Nanobody edits against a Parcubacteria pentapeptide repeat protein

An aspartate stands out among the mostly hydrophobic helical residues at this site on a pentapeptide repeat-containing protein from the Parcubacteria group. The starting nanobody meets that helical patch mainly through CDR1 and CDR2, while CDR3 extends along the neighbouring loops.

Target sequence: MNKKINSKNYKKRFLLSWQFKKCRLELCSFRKTKISSTKFIDCLIKETDFTDADLTDVNFRESDLEKSIFLNTNLSKAKFIGARNYLIDPNKNKITKARFSAPEALALLDFFDIIVE

Starting nanobody: QVKLQQSGGGLVQPGGSLRLSCAASESISSINVMGWYRQAPGNQRELVATITSRGNILYADSVKGRFTISRDNAKNTVYLQMNNLEPGDTAVYYCNLLDRISPYSLKSYWGQGTQVTVSS

Every complex here is modelled, and every binding outcome is a prediction drawn from those models. Residues are numbered sequentially along each chain, without an antibody numbering scheme. Each round edits the template, meaning the best design so far.

1. I31L+S105G changes both sides of the interface. Binder I31 in CDR1 rests against target D110, while S105 in CDR3 lies on target K67 and hydrogen-bonds to the backbone of K67 and N85. The variant ranks lower, so the starting design remains the template. No reliable pose emerges. Glycine removes a hydroxyl and loosens the loop, a plausible cost, though the leucine may share the blame.

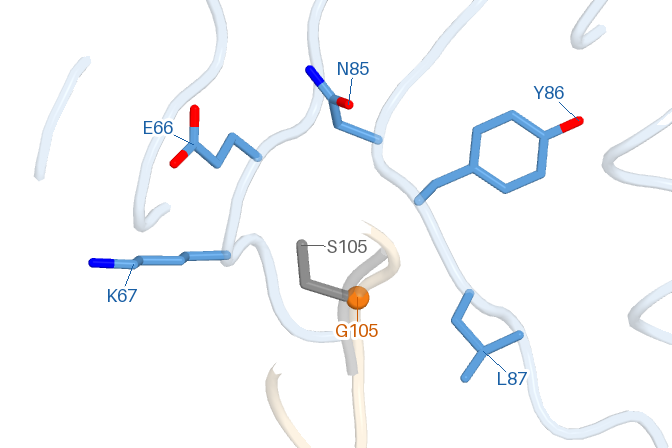
S105G near target E66, K67, N85, Y86 and L87, with the old side chain gray, the new residue orange and the target blue. Each close-up shows one of several predicted models, with close polar atoms joined by dashes; only those that persist from model to model count as bonds in the text.

2. T52S+R100K alters a CDR2 threonine that sits on target L106 and a CDR3 arginine that leans on target L87. The pair comes out ahead in the prediction and becomes the template. Binder S52 and its neighbour S53 now hydrogen-bond to target D110, and K100 keeps the L87 contact, although binder N56 stops packing against target V116. Dropping a methyl may let CDR2 settle around the aspartate, but neither edit is tested alone.

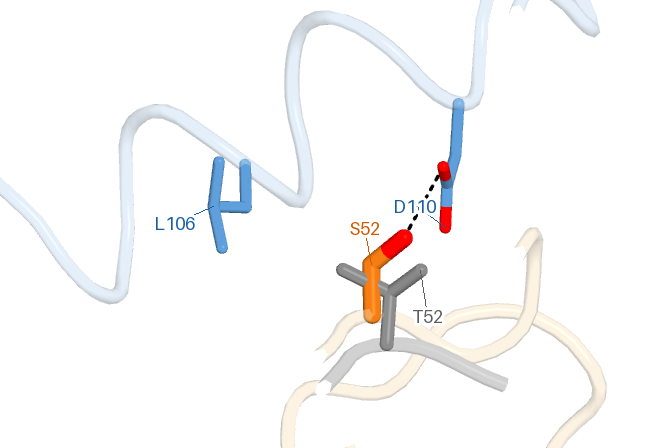
T52S with target L106 and D110.

3. K100S shortens the binder lysine lying against target L87. This edit is expected to enhance affinity and is carried forward. The serine only grazes L87, so the contacts do not explain the gain. Perhaps a long, charged chain costs more to confine beside a leucine than its packing returns.

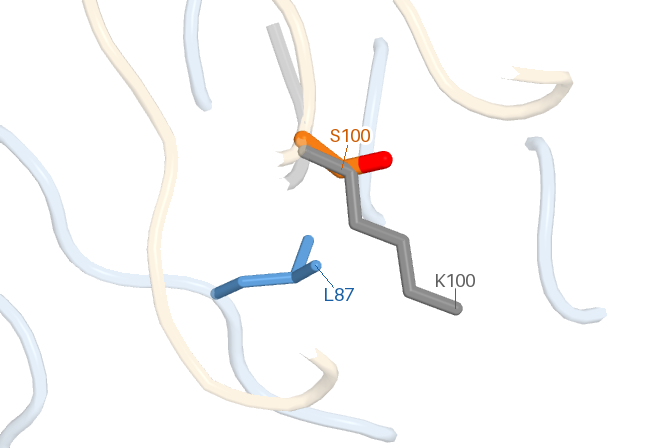
K100S beside target L87.

4. S53M+K107R replaces the CDR2 serine just seen bonding to target D110 and a CDR3 lysine that hardly reaches target N85. The modelled interface improves, and both edits join the template. R107 forms a salt bridge with target E66, despite the positive charge of target K67 nearby. Target D110 now takes hydrogen bonds from the backbone of binder M53 and R54 and from N56, while binder T50 meets target L106. Either the new ion pair or the closer wrapping of the aspartate could account for the gain.

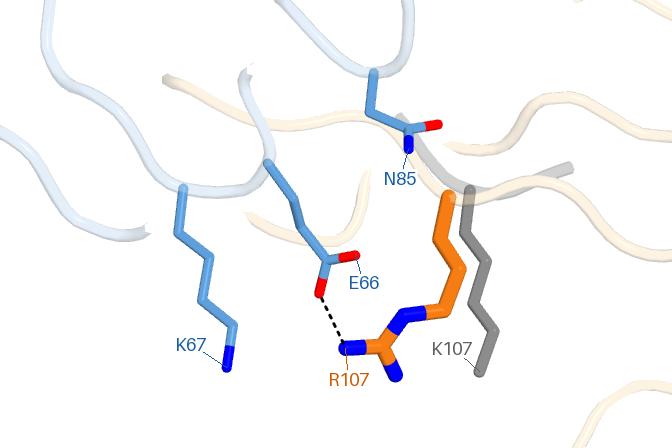
K107R with target E66, K67 and N85.

5. V33I+R54L edits two residues facing the helical patch. Binder V33 nestles against target P103, L106 and A107. Binder R54 lies across target D110 and D113, with a backbone hydrogen bond to the former and a salt bridge to the latter. The variant ranks far lower and is dropped. The nanobody moves, leaving I33 without a stable partner and L54 just brushing D110. Crowding at 33 and the lost salt bridge are both candidate causes.

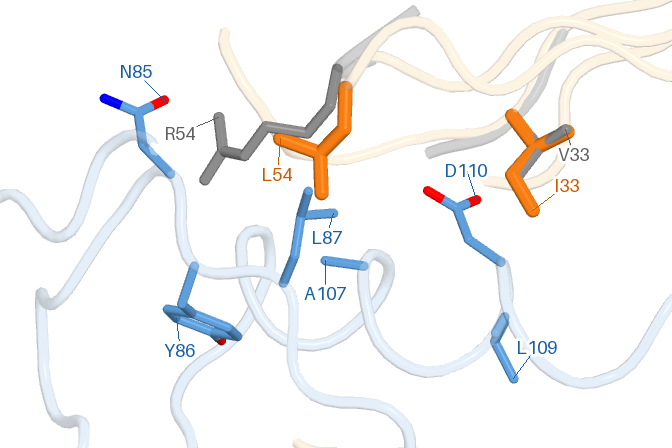
R54L and V33I, with the old binder superposed on the new pose, near target N85, Y86, L87, A107, L109 and D110.

6. R54L alone removes the arginine from target D110 and D113 while keeping binder V33. Predicted affinity falls sharply, and the template stands. The pose again shifts, with L54 finding no lasting contact. This edit is therefore damaging without V33I, which suggests that in this template the arginine helps hold CDR2 in place.

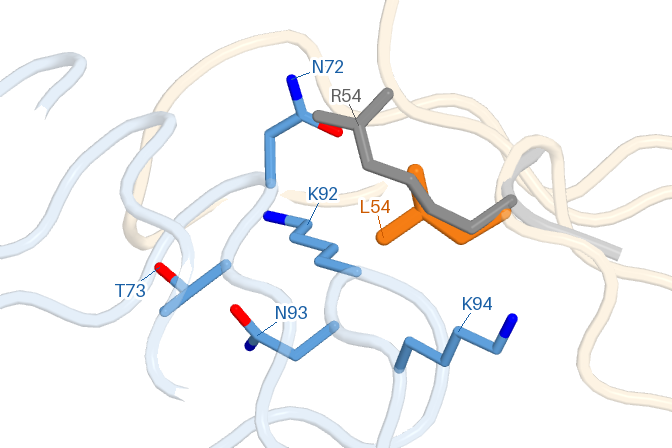
R54L, with the old binder superposed on the new pose, near target N72, T73, K92, N93 and K94.

7. I31P+S52T changes binder I31, now resting on target F111, and binder S52, which touches target L106 and hydrogen-bonds to D110. This pair comes out behind in the prediction and is not kept. P31 contacts target L87 instead. T52 preserves the serine's contacts, but binder V33 loses target P103, binder T50 loses target L106, and the R54 backbone bond to D110 disappears. The rigid proline or the restored methyl may nudge the neighbouring residues out of position.

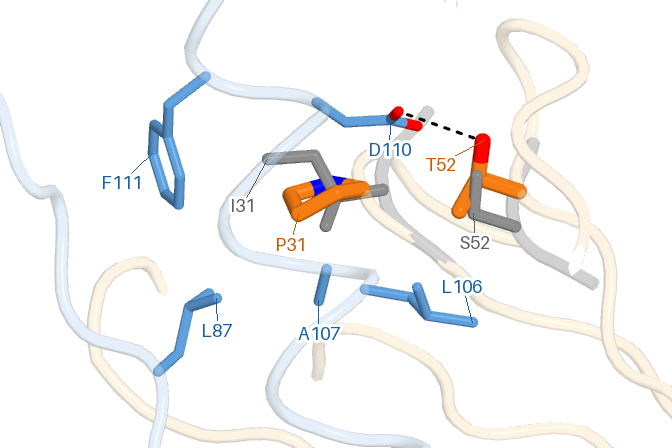
I31P and S52T with target L87, L106, A107, D110 and F111.

8. L106Q+R107K alters adjacent CDR3 residues. Binder L106 pairs its backbone with that of target N85 and lies against N85, Y86 and L87, while R107 bridges to target E66. The modelled interface deteriorates badly, leaving the template unchanged. Q106 keeps the backbone bond but packs only against L87, and K107 loses the salt bridge. Binder T50 and S52 also come off target L106. Reduced hydrophobic cover and the missing ion pair probably both contribute.

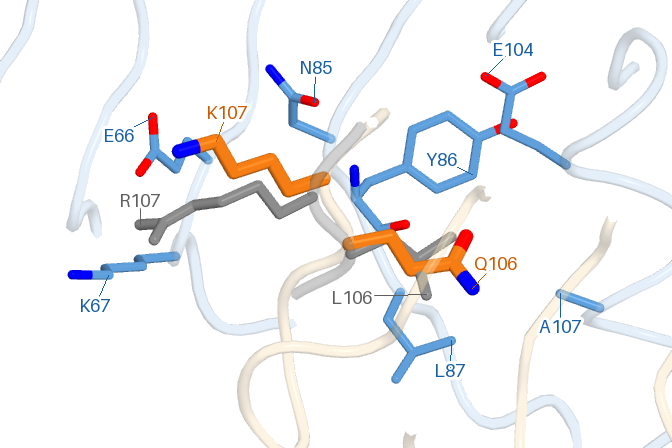
L106Q and R107K with target E66, K67, N85, Y86, L87, E104 and A107.

9. R107S changes only the binder arginine paired with target E66. It is expected to reduce affinity, so the arginine stays. The serine still hydrogen-bonds to E66 and touches target K67, but binder Y104 and S105 lose their bonds to the backbone of target L87 and K67, respectively. A neutral hydrogen bond seems a poor substitute for the salt bridge, even with the repulsion from K67 relieved.

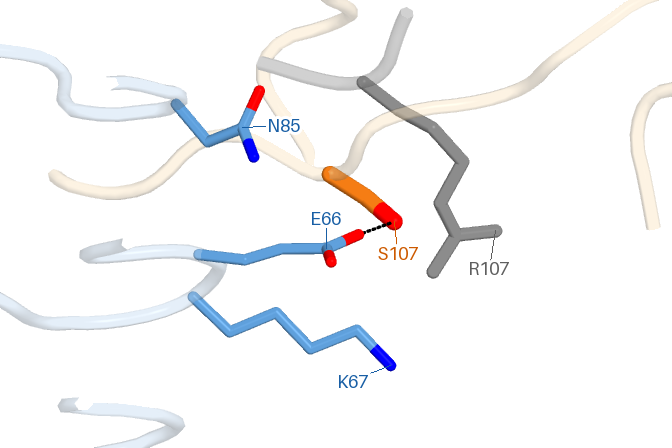
R107S with target E66, K67 and N85.

10. R54G+Y104F strips away the binder side chain spanning target D110 and D113, and takes the hydroxyl from a CDR3 tyrosine that rests on target I69 and pairs backbones with L87. The design ranks much lower and is set aside. In the displaced pose, G54 has no steady contact and the F104 backbone bonds to target R24 instead. Losing the arginine could suffice, given round 6, so the hydroxyl's value remains unclear.

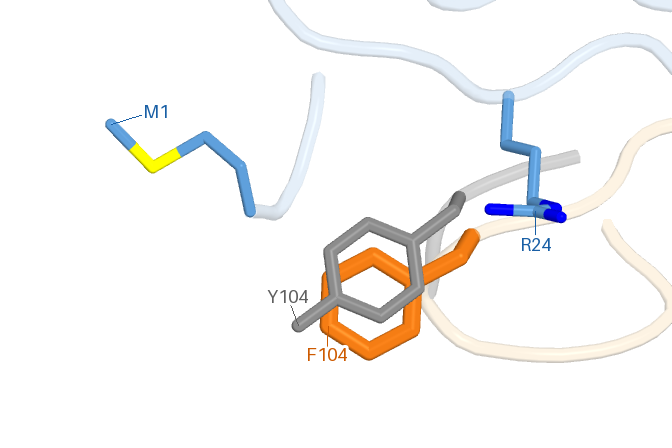
Y104F, with the old binder superposed on the new pose, near target M1 and R24.

11. S105T+S108F enlarges two CDR3 serines. S105 bonds to the backbone of target K67 and N85, whereas S108 only skims N85. The variant falls far behind in the prediction, and neither edit is retained. The nanobody cannot be placed with confidence. A branched residue may fit poorly between the target loops, or the phenyl ring may lack room.

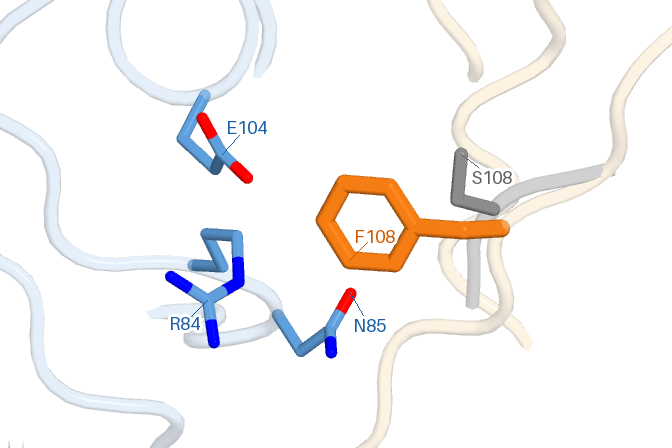
S108F, with the variant superposed on the template's pose, near target R84, N85 and E104.

12. T50F+R54L puts a ring where binder T50 meets target L106, and a leucine in place of the arginine on target D110 and D113. Predicted affinity is essentially unchanged, and the template is retained. This time L54 stays on both aspartates and keeps the backbone bond to D110. F50 rests on target P103, binder L47 reaches target A102 and P103, and binder L58 reaches target L106, although some packing is lost elsewhere. Set against round 6, this suggests that hydrophobic contact around position 50 can offset the missing salt bridge.

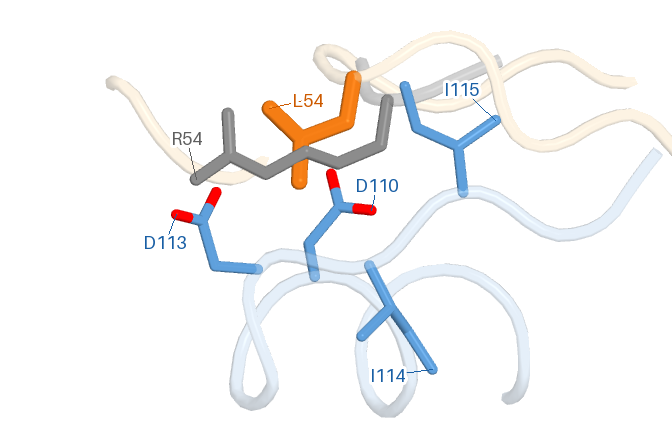
R54L with target D110, D113, I114 and I115.

13. V33E introduces an acid where the CDR1 valine meets target P103, L106 and A107. The edit is expected to reduce affinity greatly and is discarded. There is no dependable pose to inspect, but burying a carboxylate against these nonpolar residues would probably cost it water with no compensating partner.

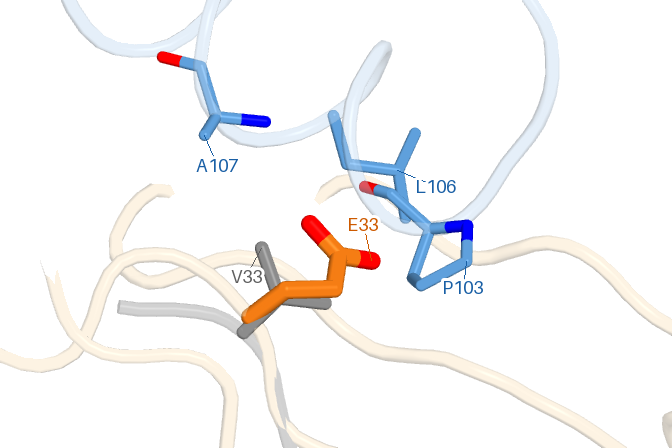
V33E, with the variant superposed on the template's pose, near target P103, L106 and A107.

14. N32D converts a CDR1 asparagine in glancing contact with target D110 into an acid. It ranks far below the template, which stays, and yields no trustworthy pose. Since the side chain's size hardly changes, repulsion from D110 is one possible cause. Another is that the amide helps shape CDR1.

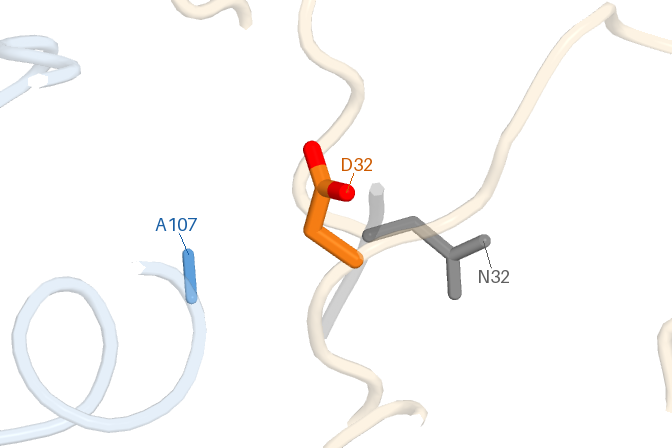
N32D, with the variant superposed on the template's pose, near target A107.

15. T50I+R54G replaces the binder threonine on target L106 and removes the side chain bridging to target D113. The combination ranks higher and becomes the template. I50 spans target P103 and L106, and G54 keeps the backbone bond to D110, while binder V33 gives up P103. As in round 12, a larger hydrophobic residue at 50 appears to make the arginine dispensable, though neither edit is isolated here.

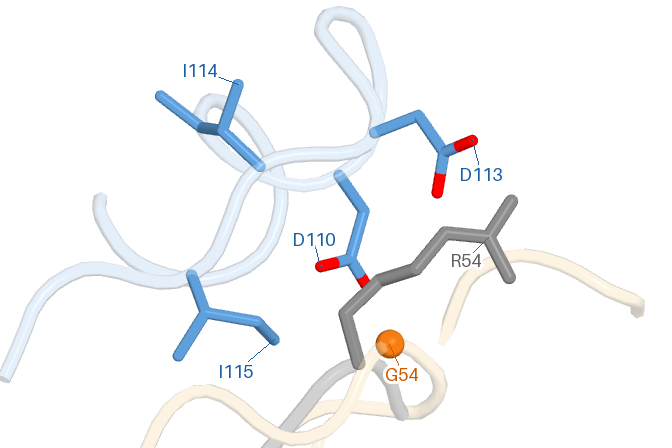
R54G with target D110, D113, I114 and I115.

16. N32K+S52R brings positive charges toward target D110, which binder N32 grazes and binder S52 hydrogen-bonds while touching target L106. The modelled interface deteriorates severely, and the template is kept. No convincing pose is found. Despite the complementary charge, arginine may be too large for the serine's niche, or CDR1 may again miss its asparagine.

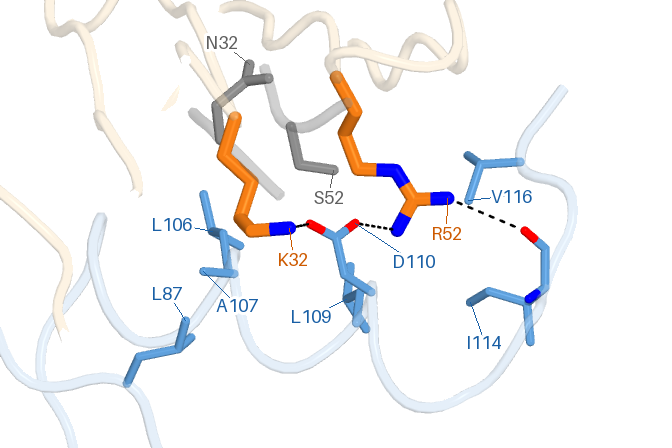
S52R and N32K with target L87, L106, A107, L109, D110, I114 and V116.

The best design comes from round 15 and carries T50I+T52S+S53M+R54G+R100S+K107R relative to the start. It ranks far higher than the starting nanobody, and its interface is predicted with confidence.

Final nanobody: QVKLQQSGGGLVQPGGSLRLSCAASESISSINVMGWYRQAPGNQRELVAIISMGGNILYADSVKGRFTISRDNAKNTVYLQMNNLEPGDTAVYYCNLLDSISPYSLRSYWGQGTQVTVSS

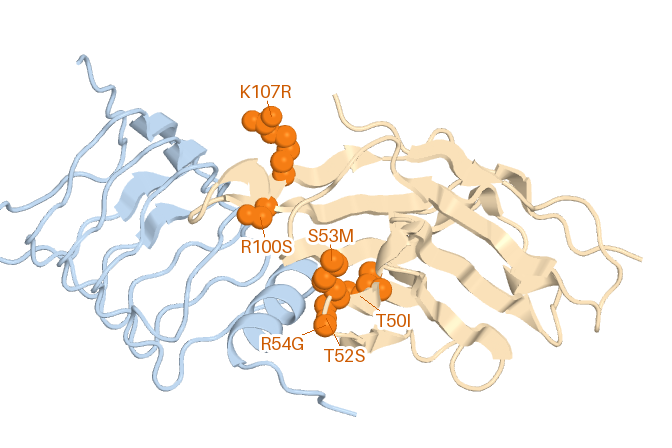
The whole final complex, with the target pale blue, the binder pale orange and the side chains that differ from the start as orange spheres.

On the helical side, the predictions favor surrounding target D110 with neutral hydrogen-bond donors: binder S52, N56 and the backbone at 53 and 54. Beside these they favor hydrophobic cover, with binder I50 on target P103 and L106, V33 on L106 and A107, and I31 on F111. Along the target loops, they favor a CDR3 that pairs its backbone with L87 and N85 through binder Y104 and L106. That loop does best in the models with serine at 100 and 105, leucine at 106, and arginine at 107 reaching target E66.

The predictions argue against acids at binder 32 or 33, and against removing R54 unless position 50 carries a larger hydrophobic residue. Less certainly, because the edits come in pairs, they also disfavor replacing binder I31 or S105, long basic residues at 32 and 52, a polar residue at 106 and a bulky ring at 108.